Mutating a nanobody against a hemerythrin-like protein

The site posed a problem of mixed chemistry: a largely helical surface on which aromatic rings lay near acidic and basic side chains. A binder had to cover the nonpolar parts without burying a charge that had no partner. The target was a hemerythrin-like domain-containing protein from Dacrymycetaceae, possibly a single domain of it. All structures and statements about binding here came from computation, not experiment.

Target: MNMSDSRWARVSDKLATFHGFLAAQLDATYDLADGTFQRRGMSLQTFISEVADFKRQLETHINTEARHIYPMLAQRMPAFTPGQRLSGAHGVVRRGVDGIESIIAKTTANPASYNGGELRQCIDSFRSTLYALFADELRELHPANMQRYWSLNEVIALPV

Starting nanobody: QVQLQESGGGLVQAGGSLRLSCAASGRTSDIKIMGWFRQAPGKEREFVAAIVLGVGYTKYVDSVKGRFTISRDNSKNTVYLEMNSLKPEDTAVYYCGAKKSYSGVYPLPGDVDYWGQGTQVTVSS

A model of the two together, with the target as the first chain:
Amino acid sequence: MNMSDSRWARVSDKLATFHGFLAAQLDATYDLADGTFQRRGMSLQTFISEVADFKRQLETHINTEARHIYPMLAQRMPAFTPGQRLSGAHGVVRRGVDGIESIIAKTTANPASYNGGELRQCIDSFRSTLYALFADELRELHPANMQRYWSLNEVIALPV
Amino acid sequence: QVQLQESGGGLVQAGGSLRLSCAASGRTSDIKIMGWFRQAPGKEREFVAAIVLGVGYTKYVDSVKGRFTISRDNSKNTVYLEMNSLKPEDTAVYYCGAKKSYSGVYPLPGDVDYWGQGTQVTVSS
Repeated sequence: MNMSDSRWARVSDKLATFHGFLAAQLDATYDLADGTFQRRGMSLQTFISEVADFKRQLETHINTEARHIYPMLAQRMPAFTPGQRLSGAHGVVRRGVDGIESIIAKTTANPASYNGGELRQCIDSFRSTLYALFADELRELHPANMQRYWSLNEVIALPV
Repeated sequence: QVQLQESGGGLVQAGGSLRLSCAASGRTSDIKIMGWFRQAPGKEREFVAAIVLGVGYTKYVDSVKGRFTISRDNSKNTVYLEMNSLKPEDTAVYYCGAKKSYSGVYPLPGDVDYWGQGTQVTVSS
């Protein structure tokens, strides 16, 4: 496909940056969850604070997509309409976010209850869906596909 | 390959304000996170604040929340730390740090790829 102007990739590049950040935070959280955080010099309190930061960033990203980005794109791009595959993946991820919040609350109330296997199992319940969502979003936002629905000036002006 | 240059340090009375700047030069396109650490005499270098470039997420150590603000000037590859309501315990050498990847649990000093030379901040009572 001819991608002669890099600005066609503006939206996909922006999302890929968010995807890279979120994936790195998820992977770090998963790797540390089994108590490895202690080897890195982190207290449980510090680790749970980092888990809360990750949860908040993931939640904010999914909410921004659902409330602002998807409705905007759905005006021309069918893949972003409610009830489609991409929107359904948000539901799975949001349930994972709720699960992480429950683990944070339980651990904060009773630190001795912390269970790294429980946290990993929660992440496992949505991780593959999240990564598939990331890939599917970038495929739909590929410059060649954007050219089917938008002018270059419209892509430049999209509020992402 | 990346050089970080801090500026803006100095002496200020308690309750006062300072603005630190960190200018990045060289191969700056690889930088993903920039931030500030500080080291008081006889203490270990500690995290102060960070900003995830491109994403805009900011993080602060609890002792500075509400008083310090980290921000970025995209056009100049410059990160700022606005420090308000300064206290004597904020006295330290402040270091700019940069990371080439999002990986690791930010904000450990061992995960920083590039350091500035530091700038002294002294808050008198």

Residues were numbered sequentially along each chain, not by an antibody scheme. Mutated residues always belonged to the nanobody, and the residues they touched to the target. Each candidate was made from and compared with the baseline, the best design so far, initially the starting nanobody.

The first candidate was Y57A+V105H. In CDR2, Y57 had packed on F21 and Q57 and hydrogen-bonded to D53; in CDR3, V105 had lain against E50. The pair made for a much worse predicted binder. No reliable pose emerged, perhaps because alanine could not replace the ring or histidine was too polar.

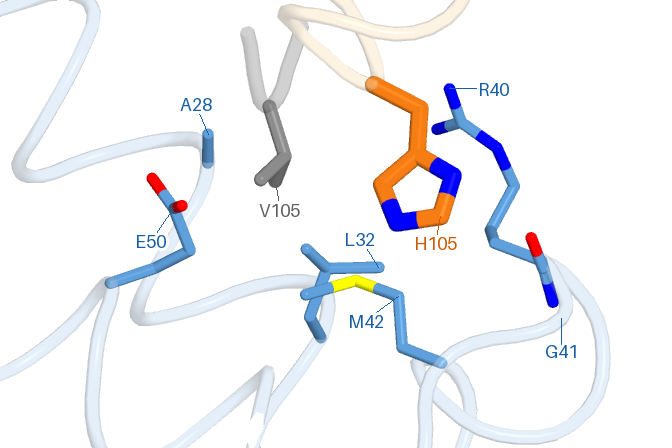
V105H overlaid on the earlier pose near target L32, R40 and E50, with the old side chain gray, the new one orange and target residues blue. Here and below, any dashes link polar atoms that lie close in one sampled model; a bond that most other predictions lack is treated as absent in the text.

G54R+V55F changed a CDR2 glycine that grazed K14 and T17 and a valine resting on T17, F18 and F21. Predicted binding was diminished. The complex could not be modelled with confidence; two large side chains may have crowded the helix.

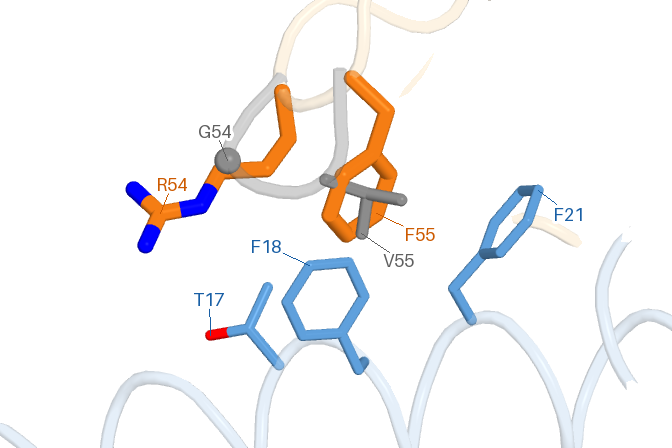
G54R+V55F beside target T17, F18 and F21.

V55L+Y102S altered the same valine and a CDR3 tyrosine that covered G20 and F21. This variant was expected to bind far less strongly than the baseline. Its placement was uncertain, and serine plausibly left the nonpolar patch uncovered, although leucine could also have fitted poorly.

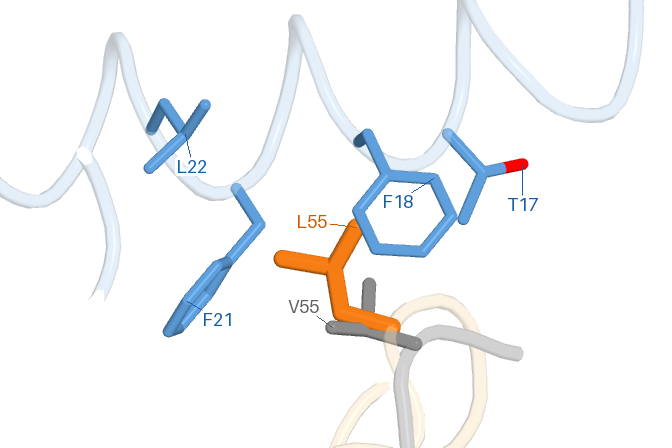
V55L overlaid on the earlier pose near target T17, F18, F21 and L22.

S103T+V105I+Y106H lay within CDR3, where S103 had brushed A24, V105 had packed on E50, and Y106 had scarcely reached E50. The set made for a much better predicted binder and became the baseline. T103 stayed peripheral, I105 added packing on L32, and H106 lay against M42 and formed a backbone hydrogen bond with R40. Fuller nonpolar contact and the new bond probably helped, but no mutation was tested alone.

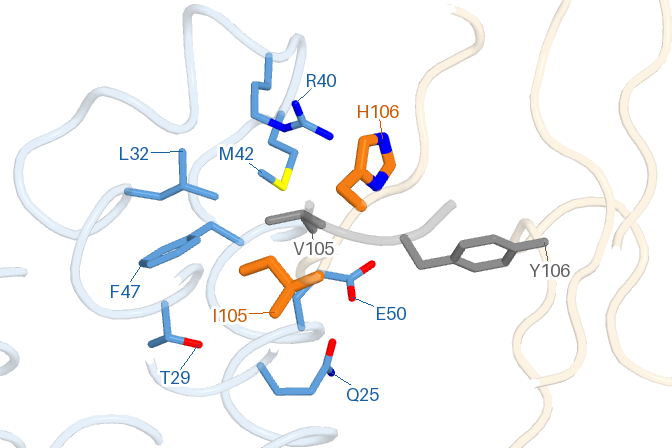
V105I+Y106H among target L32, R40, M42 and E50.

K59Q+I105V+D111G replaced I105, which touched L32 and E50, and both salt-bridging residues: K59, paired with E50 and D53, and D111, paired with R40. Predicted binding fell sharply. No dependable pose was found, consistent with the loss of complementary charges and a shorter side chain at 105.

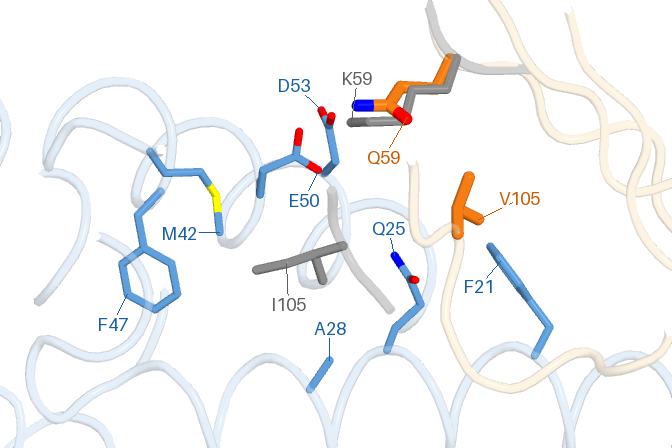
K59Q+I105V overlaid on the earlier pose near target M42, E50 and D53.

G54D+I105K+H106L changed the glycine near K14 and T17, the isoleucine on L32 and E50, and the histidine at R40 and M42. The model suggested much weaker binding than the baseline. It gave no trustworthy arrangement; a charged lysine beside L32 and R40 was one possible cause.

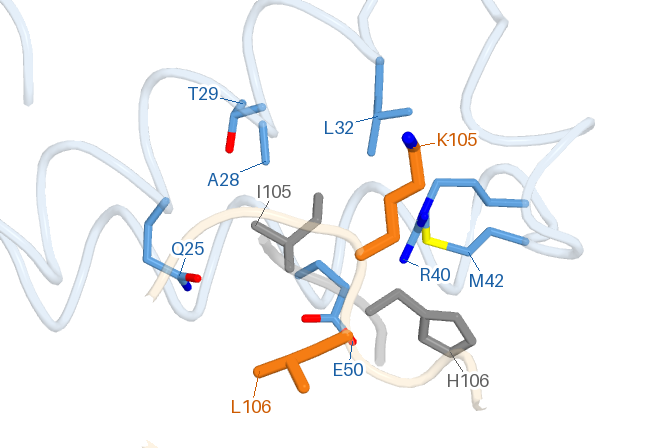
I105K+H106L overlaid on the earlier pose near target L32, R40, M42 and E50.

In Y102F+P107V+L108G, the original tyrosine had covered G20 and F21, the proline had made no consistent contact, and the leucine had rested on R40. The result was a far worse predicted binder. The pose was unresolved, and exchanging proline while adding glycine may have loosened CDR3.

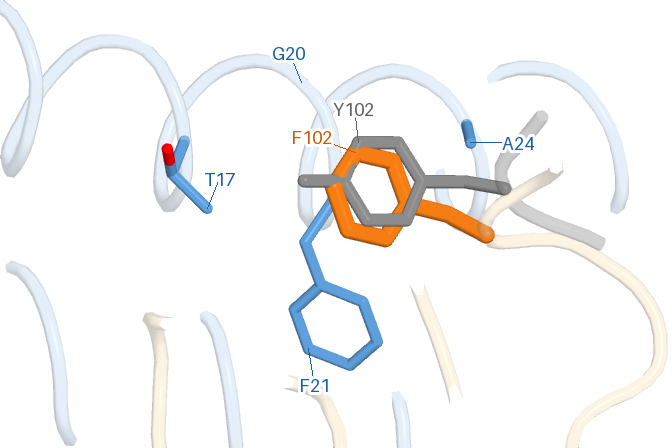
Y102F beside target T17, G20, F21 and A24.

G54A+V55I added one carbon each to the glycine skimming K14 and T17 and the valine on T17, F18 and F21. Computed binding was greatly diminished. A54 packed on T17, while I55 kept T17 and F18 but missed F21. That loss may have mattered, although it could not be assigned to either mutation.

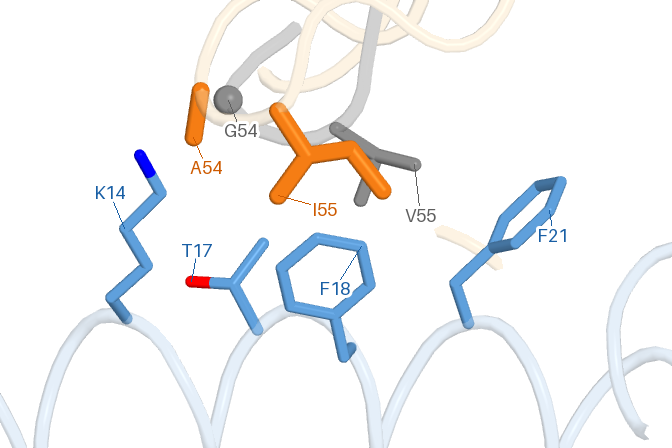
G54A+V55I beside target K14, T17, F18 and F21.

Y57G+L108I replaced the tyrosine touching F21, D53 and Q57 and the leucine on R40. The variant appeared, in the model, to bind far less strongly. No convincing pose remained; as with alanine earlier, a small residue at 57 probably left a gap.

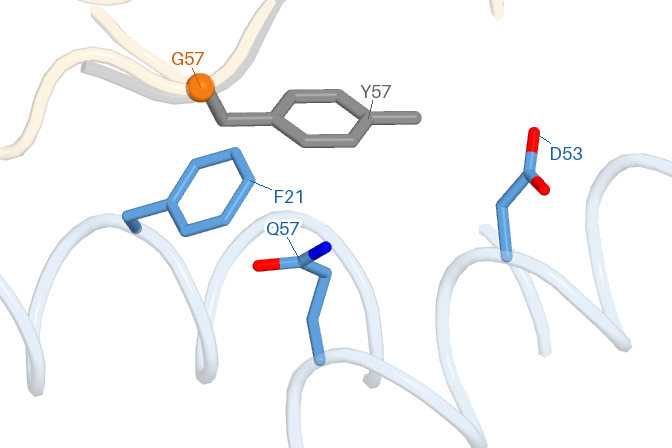
Y57G overlaid on the earlier pose near target F21, D53 and Q57.

Y57E+K59Y+I105L changed that tyrosine, the lysine paired with E50 and D53, and the isoleucine on L32 and E50. Together they made for a much worse predicted binder. E57 and Y59 both packed on and hydrogen-bonded to target Q57, and Y59 also touched D53. L105 met F21, Q25 and D53, and both it and H106 formed backbone hydrogen bonds with E50, while H106 left M42. These gains apparently did not repay the lost salt bridges and the ring on F21.

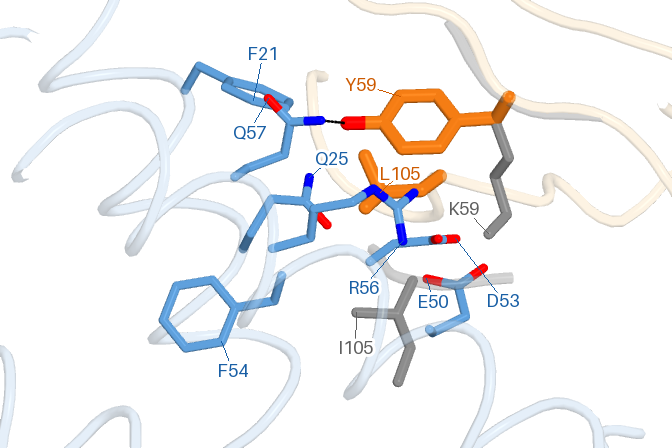
K59Y+I105L near target F21, E50, D53 and Q57, with the old binder overlaid on the new pose.

K59Y+G104N replaced the lysine bridging to E50 and D53 and a CDR3 glycine that only skirted Q25. Predicted binding dropped steeply. The nanobody shifted: Y59 packed on F21, D53 and Q57, N104 hydrogen-bonded to R40, Y57 reached F18, and T103 met A24 and A28. Meanwhile V55 left F21, Y57 lost its bond to D53, and H106 left M42. The lysine's charge may have helped hold the original orientation.

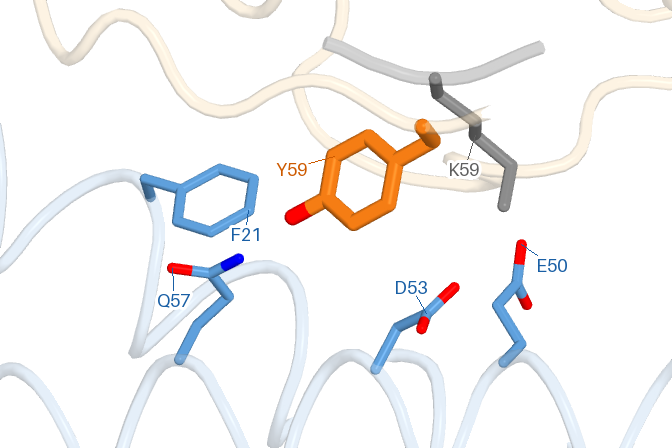
K59Y beside target F21, E50, D53 and Q57.

L53N+G54A altered CDR2 residues that had only light contact, both with T17 and the glycine also with K14. Binding was expected to be far weaker than the baseline's. The model settled on no firm pose, and such marginal contacts did not explain the loss.

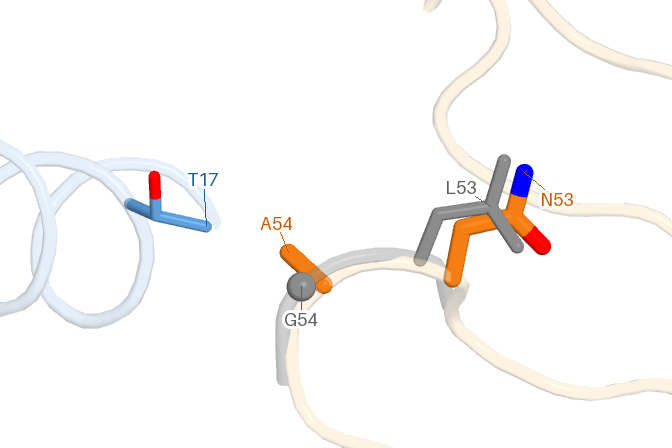
L53N+G54A beside target T17.

G54E+G104W+D111Y replaced the glycine near K14 and T17, the glycine near Q25, and the aspartate paired with R40. This made for a far worse predicted binder. No pose was credible, possibly because tryptophan was too bulky or R40 had lost its counter-charge.

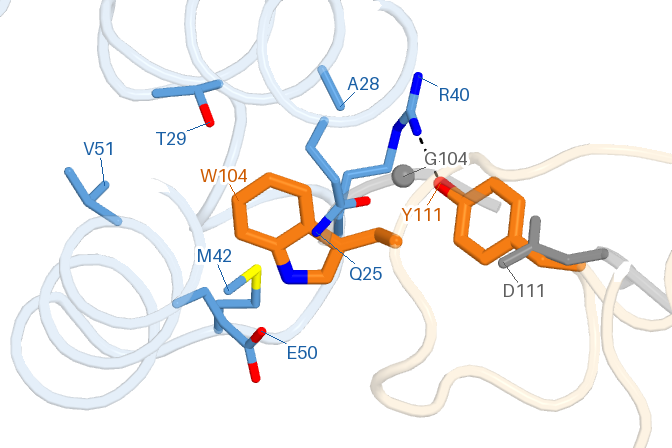
G104W+D111Y near target Q25, A28, T29 and R40.

I105H+P107L changed the isoleucine on L32 and E50 and the proline with no steady contact. Modelled binding was much reduced. The complex was again poorly defined; histidine may have suited the nonpolar L32 contact badly, or the loop may have needed proline's rigidity.

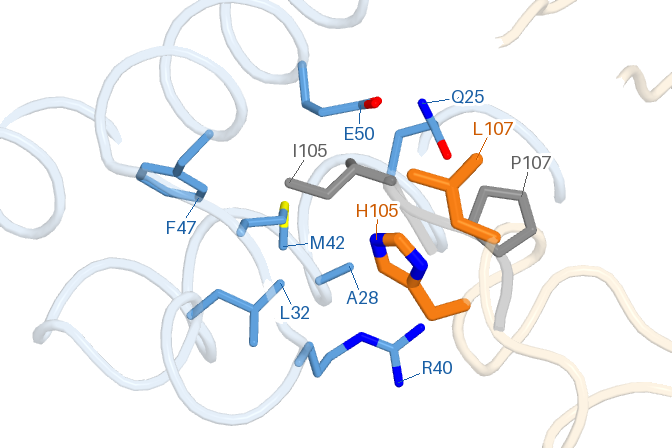
I105H+P107L overlaid on the earlier pose near target L32, R40, M42 and E50.

L53Y+Y57R+L108Y replaced the leucine grazing T17, the tyrosine on F21, D53 and Q57, and the leucine on R40. The variant was predicted to bind far less strongly. It could not be placed reliably, so any attraction between arginine and D53 seemed insufficient to offset the other changes.

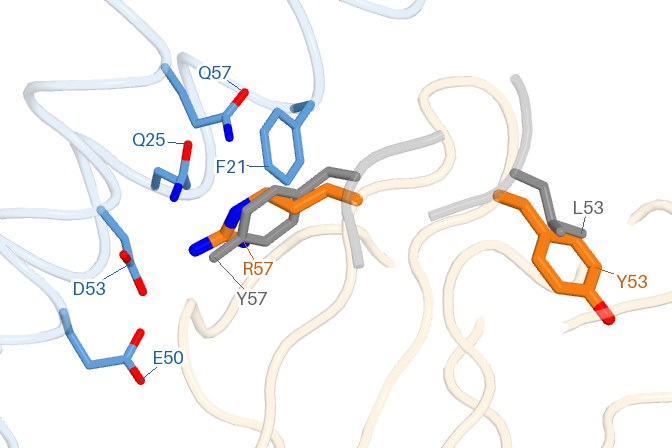
L53Y+Y57R near target F21, E50, D53 and Q57.

V55I+G110E changed the valine on T17, F18 and F21 and a CDR3 glycine without regular target contact. The pair made for a better predicted binder and was carried forward as the baseline. This time I55 kept F21 along with T17 and F18, and Y57 gained F18 while losing its bond to D53. E110 made no lasting contact. Fuller cover of the phenylalanines was a plausible reason, though an indirect effect of the glutamate was not excluded.

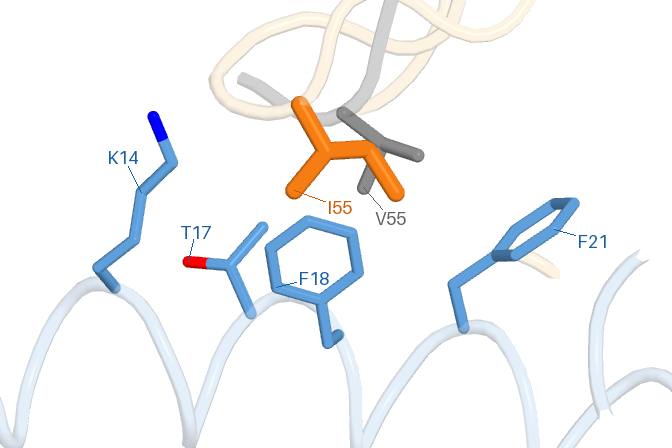
V55I beside target K14, T17, F18 and F21.

Y57F+Y102F removed two hydroxyls. Y57 had packed on F18, F21 and Q57, and Y102 on G20 and F21, with a backbone hydrogen bond to Q25 in this baseline. Predicted binding was greatly diminished. Both phenylalanines kept all these contacts, which therefore left the result unexplained.

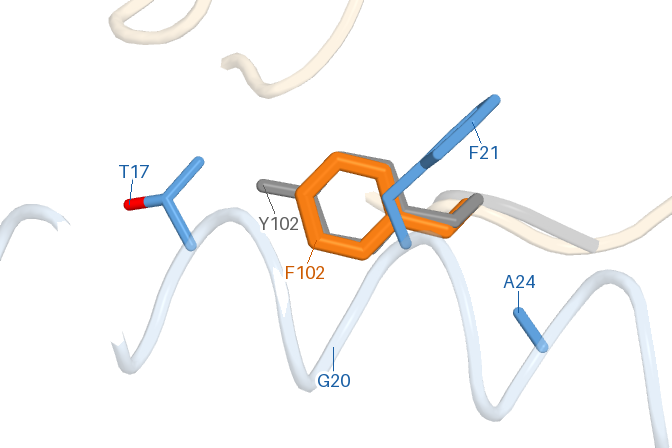
Y102F near target T17, G20, F21 and A24.

G54A+G104V replaced a glycine barely reaching K14 and another that now had a backbone hydrogen bond with Q25. The variant was predicted to bind more strongly and became the baseline. A54 packed on T17, and V104 added F21 while keeping the Q25 bond. Y102 reached T17 and H106 gained hydrogen bonds with R40, while Y57 left F18 and H106 lost a bond to E50. Small nonpolar groups probably filled spare space. A54 and I55 had fared badly together earlier, so their value seemed to depend on the rest of the sequence.

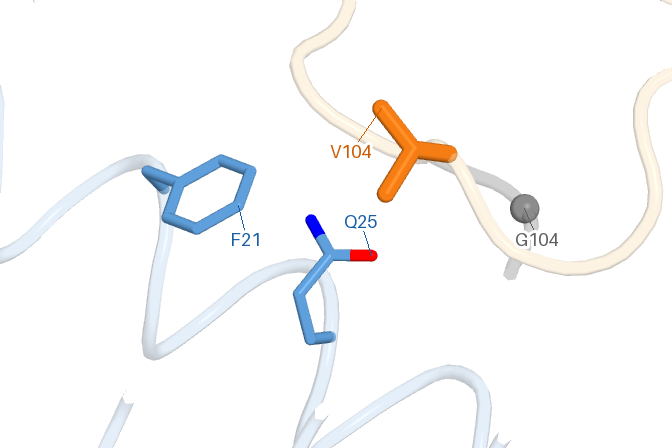
G104V beside target F21 and Q25, with the old binder overlaid on the new pose.

This design, G54A+V55I+S103T+G104V+V105I+Y106H+G110E, was the best overall, with a confidently modelled interface and far better predicted binding than the start.

Final nanobody: QVQLQESGGGLVQAGGSLRLSCAASGRTSDIKIMGWFRQAPGKEREFVAAIVLAIGYTKYVDSVKGRFTISRDNSKNTVYLEMNSLKPEDTAVYYCGAKKSYTVIHPLPEDVDYWGQGTQVTVSS

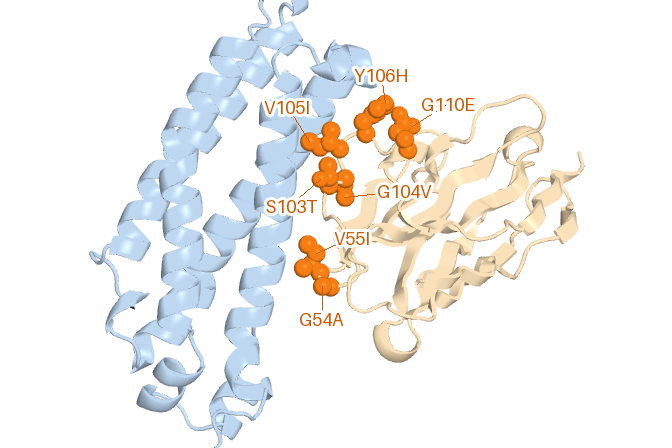
The final complex, with the target pale blue, the nanobody pale orange and side chains differing from the start shown as orange spheres.

The predictions favored nonpolar cover of target F21 and neighboring T17, F18 and G20, supplied by small or branched side chains at nanobody positions 52, 54, 55 and 104 and by tyrosines at 57 and 102. They favored complementary charges alongside: nanobody K59 against target E50 and D53, and nanobody D111 against target R40, on which L108 also packed. In CDR3, the preferred design had I105 against target A28, T29 and E50, H106 against M42, and backbone hydrogen bonds with Q25, R40 and E50.

Predicted binding fell in candidates that removed a salt bridge, replaced Y57, Y102, L108 or P107, put a charged residue at 54 or tryptophan at 104, or placed histidine or lysine at 105. Because mutations always came in groups, these were combinations to avoid rather than verdicts on single residues. Overall, the predictions favored modest nonpolar additions that left the tyrosines and charge pairs in place.